The target is archaeal elongation factor 1-beta: MGEFVALIDVVPEDIDVDFEDFVSKLKNVLPDNVVIEHYEIKPVAFGLKKARVRVRYPEEWGGTDRVEELLGQVEGIQGIEGIAFSKA

The starting binder is a nanobody, numbered sequentially along its chain: EVQLVESGGGLVQPGRSLTLSCAASGFTSGLPNMGWYRQAPGKQRELVAAIVLGEAYYADSVKGRFTISRDNAKNSIYLQMNSLRPEDTALYYCAKLRFRISSGRIFFKVLYWGQGTQVTVSS

Folding the sequences together gives this model.
Amino acid sequence: MGEFVALIDVVPEDIDVDFEDFVSKLKNVLPDNVVIEHYEIKPVAFGLKKARVRVRYPEEWGGTDRVEELLGQVEGIQGIEGIAFSKA
Amino acid sequence: EVQLVESGGGLVQPGRSLTLSCAASGFTSGLPNMGWYRQAPGKQRELVAAIVLGEAYYADSVKGRFTISRDNAKNSIYLQMNSLRPEDTALYYCAKLRFRISSGRIFFKVLYWGQGTQVTVSS
């Protein structure tokens, strides 16, 4: 069973976010076969920062839309951007 | 509680300009993702312009004539409307947005609406 790896940016609503906690909430909405392998904190604008998450998921899902929809279930998100995906 | 209050609407002749203002309150951060929508009589609300993390997006019908801007110190966004036409007549709403960018396309979900300000363009 093949997998894709995606980079997805997730922008929280607030400027002083505990990103370890935030990413933990992102992980909690994902099924067992969708795994956040790594994340980086990136600056955005207006004092905001974002989490750029690297996500491994089943290739049958195709692009990143389903992963983005799941991540969007977390409260306190103001933006989500699928950056790229490729076969793992 | 988030509140959005629009102002600056009015009756103007074609070819003239107006500036709409939207004052926001209840936010703990700046206004990173905001937009203007409009609803003409008998039509659905449509996006006019959005500002998302410093990037502006415009409907094709207003591109080149309208400019969205933001003043974070005043928690306000603006819509500068130049070269107004009768078809720009509508109730204009300020909105706080959530964005999603996928496959190079941007999608918006409106989180909060303002009450609207009327713009009427007629000779």

All structures and binding effects described here are computed, and however reasonable they seem, none has been measured.

What happens when the starting nanobody takes G54I in CDR2 and R98Q in CDR3?

The candidate ranks about the same, so neither mutation is kept. I54 reaches target F46, where glycine had no steady contact, but binder N72 loses its contact with that ring. Q98 still lies against target Q78 and trades a hydrogen bond to the target backbone at G72 for one at I77. These exchanges may simply cancel.

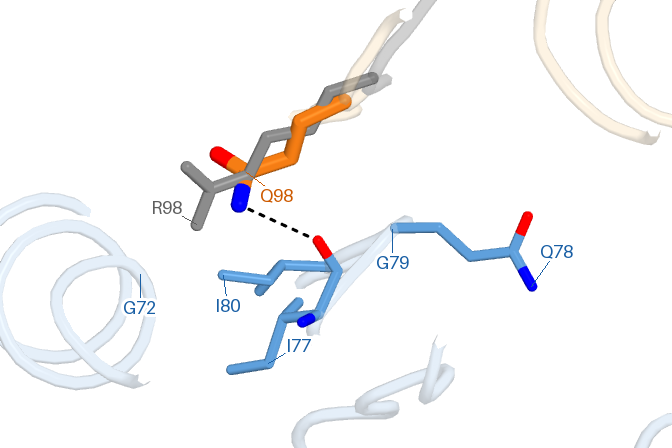
R98Q beside target G72 and I77 to I80, with the old side chain gray, the new one orange and target residues blue. Each close-up shows one of several predicted models, with close polar atoms joined by dashes; some don't hold up in repeat predictions, and the text doesn't count them.

How does I101Y, in CDR3, compare with the start?

Its rank is essentially unchanged, and isoleucine stays. Either residue rests against target E81 and forms backbone hydrogen bonds with target I80 and G82. Such bonds need no particular side chain, and the larger ring finds no new partner.

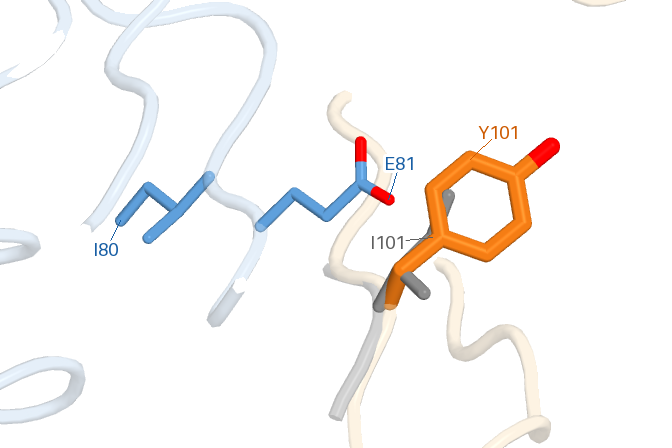
I101Y beside target I80 and E81.

What comes of pairing L53G in CDR2 with R98T?

This candidate ranks worse and is dropped. In the start, L53 touches target V44, while R98 engages target Q78 and the G72 backbone. Shortening both side chains could remove that support, but the candidate has no reliable pose in which to check.

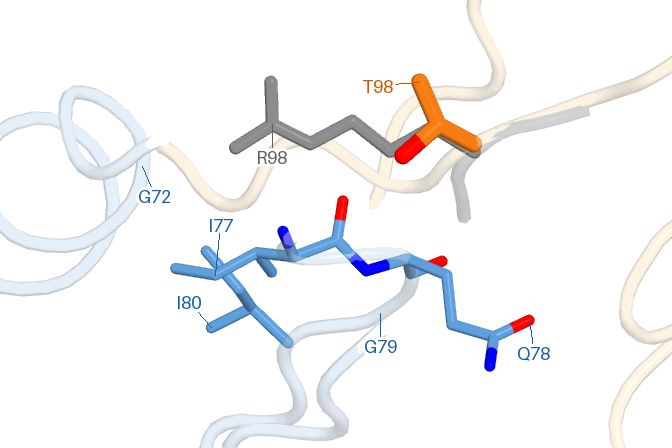
R98T laid onto the earlier design's pose, with target G72 and I77 to I80.

And if the same positions receive L53M and R98V?

The calculation disfavors this pair too, leaving the start as the best design so far. Methionine remains hydrophobic, while valine cannot make arginine's side-chain hydrogen bond to target G72. The binder's placement is again uncertain, and neither mutation can be blamed individually.

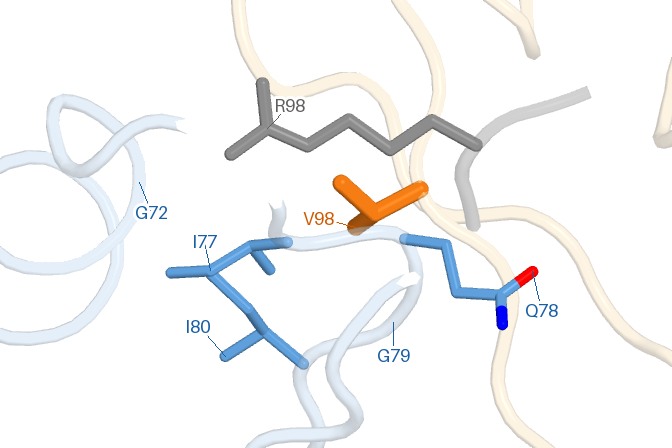
R98V near target G72 and I77 to I80.

What does P32Y do in CDR1?

It is predicted to stabilize the complex greatly and is carried forward. Proline already touches target F46 and L48; tyrosine keeps both and also reaches target Q78. Its broad ring probably covers this hydrophobic patch more fully, with a polar tip suited to the glutamine alongside. The gain belongs to this mutation alone, and it comes even though binder T28 and S29 lose hydrogen bonds to target D14 and E13, and framework R70 leaves target F46.

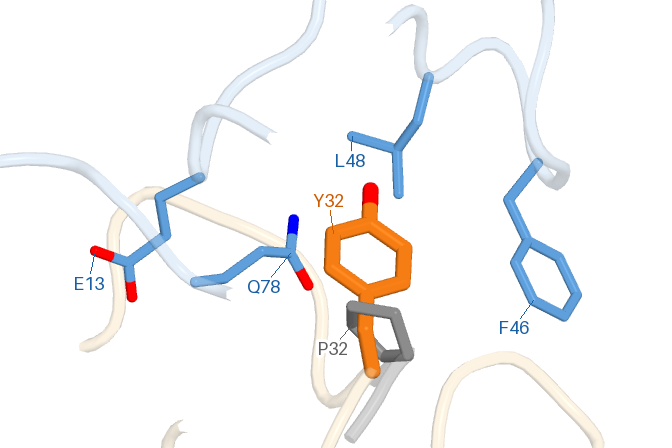
P32Y among target E13, F46, L48 and Q78.

With Y32 in place, how do G54L and the CDR3 mutation F99L fare?

They rank far worse and are discarded. G54 only grazes target F46, but F99 lies on target Q78 and G79 and pairs its backbone with Q78 and I80 in that strand. Glycine has no side chain, so G79 may offer a flat surface better suited to a ring than to leucine. That remains an inference, since no dependable pose emerges.

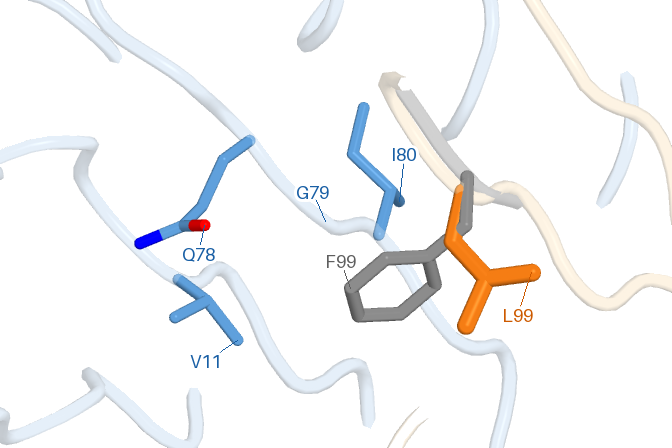
F99L beside target V11, Q78, G79 and I80.

What is the effect of K96E with R100L, both in CDR3?

Binding is predicted to be much worse, and neither is retained. R100 forms salt bridges with D65 and E68 on a target helix, which leucine cannot do. K96 lies just within reach of target E13, where glutamate would bring like charges together. The new arrangement is unresolved, but both changes plausibly spoil the match to an acidic surface.

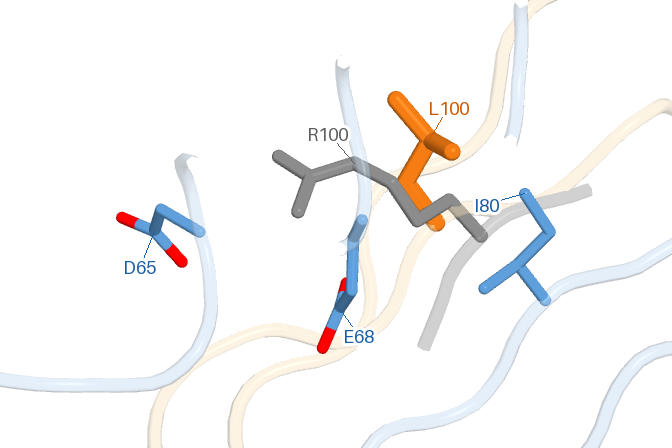
R100L near target D65, E68 and I80.

How does the design respond to R98Y together with F99W?

It ranks better, making this the best design so far. Y98 gives up the hydrogen bond to target G72 but spreads along target I77 through I80. W99 preserves the backbone pairing and extends phenylalanine's packing to target V11 and I80. Wider coverage of the strand probably outweighs binder Y32's lost contact with target Q78, although the credit cannot be divided between the mutations.

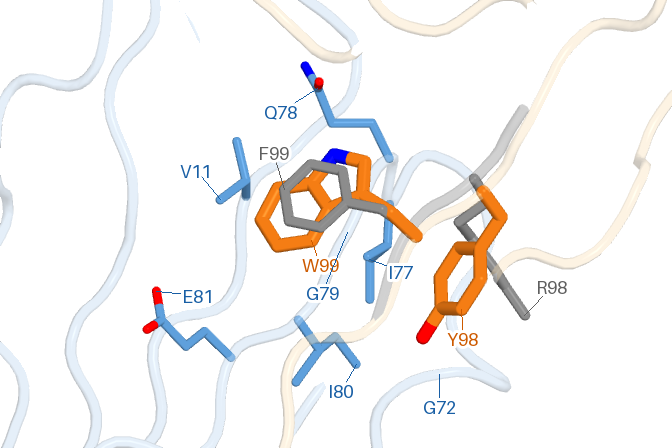
R98Y and F99W with target V11, G72 and I77 to E81.

What follows from Y98D alone?

The calculation strongly disfavors it, so tyrosine stays. Aspartate replaces the ring lying along target I77 to I80 with a short, negatively charged side chain. No trustworthy pose shows the consequences, but lost packing and the cost of bringing an acid onto an acidic target could both contribute.

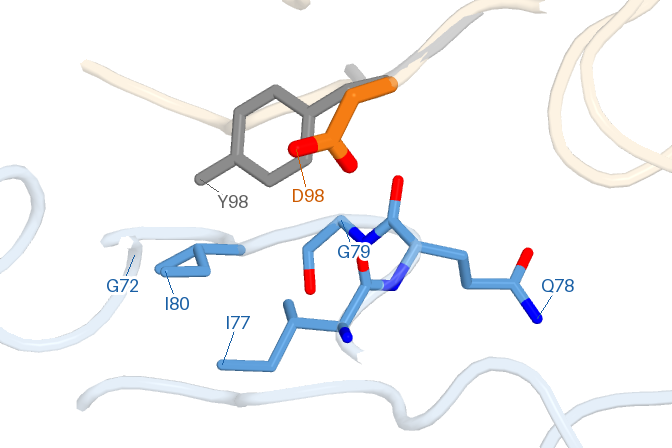
Y98D laid onto the earlier design's pose, with target G72 and I77 to I80.

What about Y98T combined with I101R?

This candidate is predicted to bind better, and both mutations are kept. T98 touches only target Q78, while R101 retains the backbone bonds and packing of isoleucine and adds a salt bridge to target E81. Binder R100 and S102 gain contacts with target E68, and binder L53 with target F46. The new charge pair is a likely contributor, though it is not isolated. Position 98 evidently can do without a ring here, which suggests that aspartate's charge mattered more than its size.

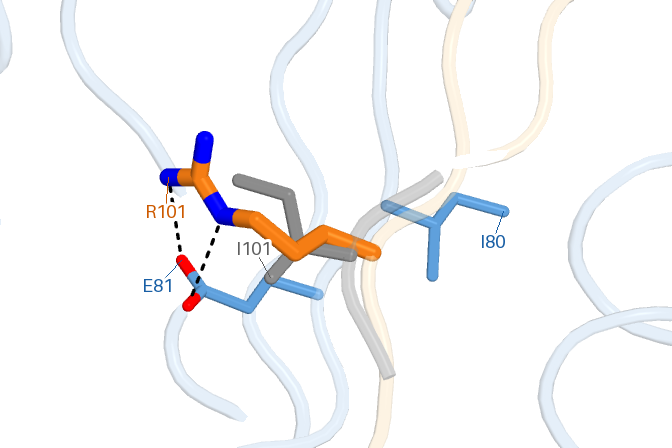
I101R beside target I80 and E81.

Where does a candidate with S29M in CDR1 and W99M rank?

It falls far below the best design so far and is set aside. S29 at this point touches and hydrogen-bonds to target E13, and W99 covers target V11 and Q78 to I80. Methionine offers neither the hydroxyl nor the rigid, flat ring. Either loss could matter, and the modelled placement is too doubtful to say more.

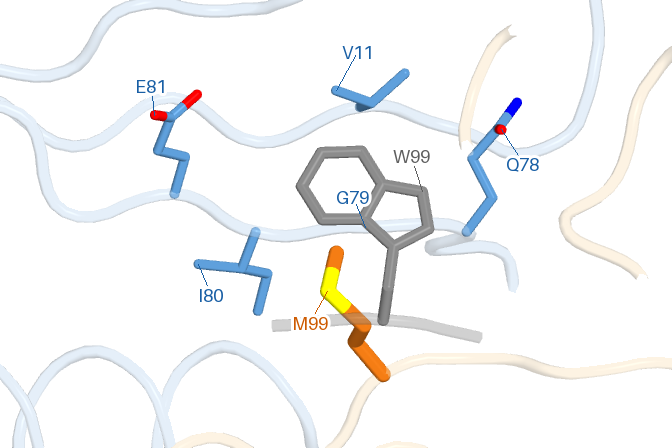
W99M laid onto the earlier design's pose, with target V11 and Q78 to E81.

What if S29K adds a positive charge while R101L removes one?

The pair is predicted to destabilize the complex and is not kept. K29 exchanges serine's contacts with target E13 for packing and a salt bridge at target D14. L101 holds the backbone bonds and still touches target E81, but cannot pair with its charge. Net charge is unchanged, so its location seems to matter, though the lost serine contacts may also count.

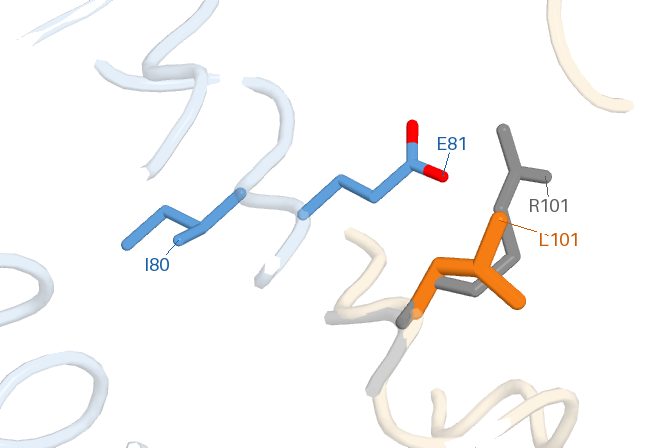
R101L beside target I80 and E81.

How does the calculation treat L53F with R100N?

It ranks them far worse, and both are dropped. F53 meets target V44 and L48 instead of F46. N100 hydrogen-bonds to target E68, but the salt bridges to the helix disappear, as does binder S102's bond to target D65. New hydrogen bonds from binder T28, S29 and W99 do not compensate. A short, neutral amide appears to be a poor substitute for arginine, although L53F may share the cost.

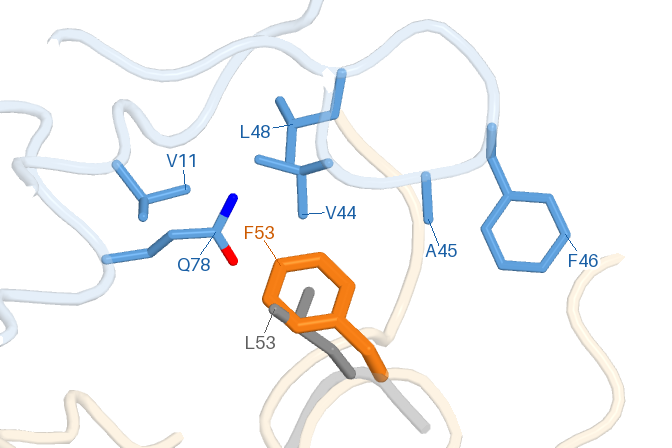
L53F with target V11, V44, A45, F46, L48 and Q78.

What results from Y32T plus R100F?

Predicted binding is much worse, so the design stays as it is. T32 abandons target F46, L48 and Q78 and merely brushes E13. F100 lies against target E68 and I80 without any charge pairing. Binder L53 also loses target F46, and binder S102 its bonds to target D65 and E68. Both the hydrophobic patch and the acidic helix thus lose partners, which probably explains the size of the drop.

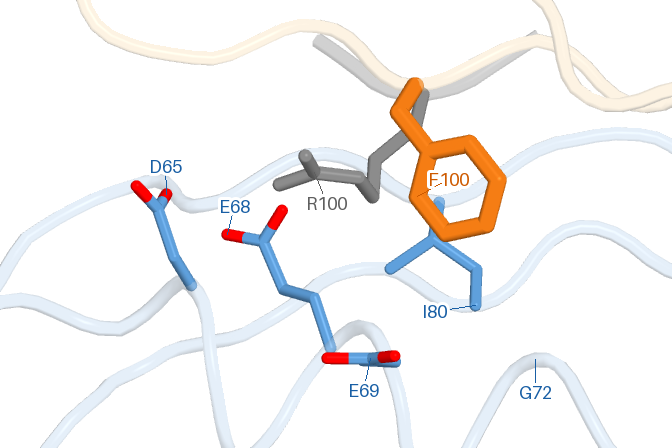
R100F among target D65, E68, E69, G72 and I80.

How do N33F in CDR1 and W99Y affect the complex?

They are predicted to destabilize it greatly and are rejected. F33 replaces a hydrogen bond to target Q78 with packing on V11 and Q78. Y99 keeps the backbone pairing, but its packing shrinks to target G79. Meanwhile binder Y32 shifts from target F46 and L48 to A45, and binder L53 leaves F46. The bulk at position 33 may displace its neighbors, compounding the smaller footprint at 99.

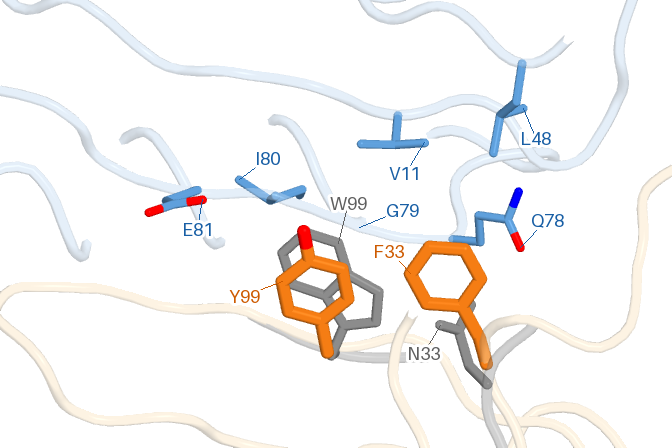
N33F and W99Y with target V11, L48 and Q78 to E81.

What is the outcome of W99F with R100Y?

The candidate ranks worse and is not adopted. F99 keeps the backbone bonds but no longer packs against target V11 or I80. Y100 touches I80 instead of bridging to target D65 and E68, and binder L53 loses target F46. Binder N33 and T98 gain hydrogen bonds to the target backbone, apparently too little to repay these losses.

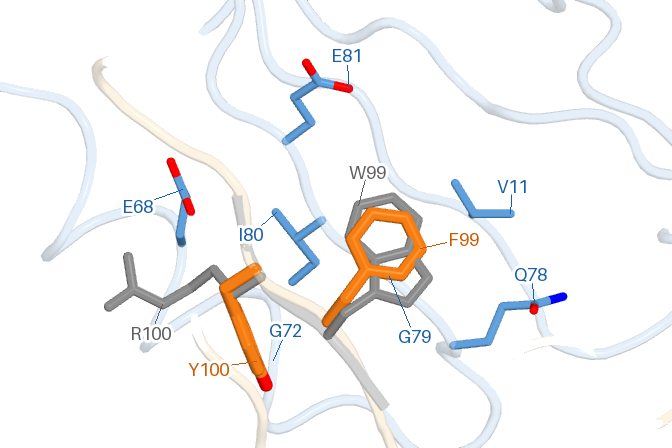
W99F and R100Y with target V11, E68, G72 and Q78 to E81.

The best design overall carries P32Y, R98T, F99W and I101R relative to the start, ranks far better than it, and has a confidently predicted interface: EVQLVESGGGLVQPGRSLTLSCAASGFTSGLYNMGWYRQAPGKQRELVAAIVLGEAYYADSVKGRFTISRDNAKNSIYLQMNSLRPEDTALYYCAKLTWRRSSGRIFFKVLYWGQGTQVTVSS

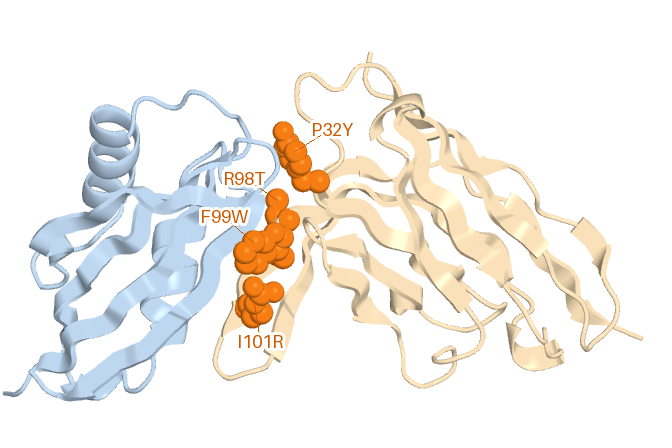
The whole final complex, with the target pale blue, the binder pale orange and side chains that differ from the start as orange spheres.

The predictions favor a binder whose CDR3 pairs its backbone, at positions 99 and 101, with the target strand from Q78 to G82. A broad aromatic side chain suits position 99, where tryptophan also reaches target V11. Long, positive side chains suit the adjoining acids: R100 meets target D65 and E68, and R101 meets target E81. In support, binder K96 pairs with target E13, and the small hydroxyl residue S102 bonds to target T64, D65 and E68.

Outside CDR3, the clearest preference is for tyrosine at binder position 32, over target F46, L48 and Q78. Hydrophobic L53 shares that patch, while polar S29 and N33 hydrogen-bond to target E13 and Q78, respectively. Binder position 98 accepts quite different side chains, but aspartate is strongly disfavored. The predictions also argue against shrinking 32 or 99, adding bulk at 33, and removing positive charge from 96, 100 or 101, though these cautions rest on paired mutations.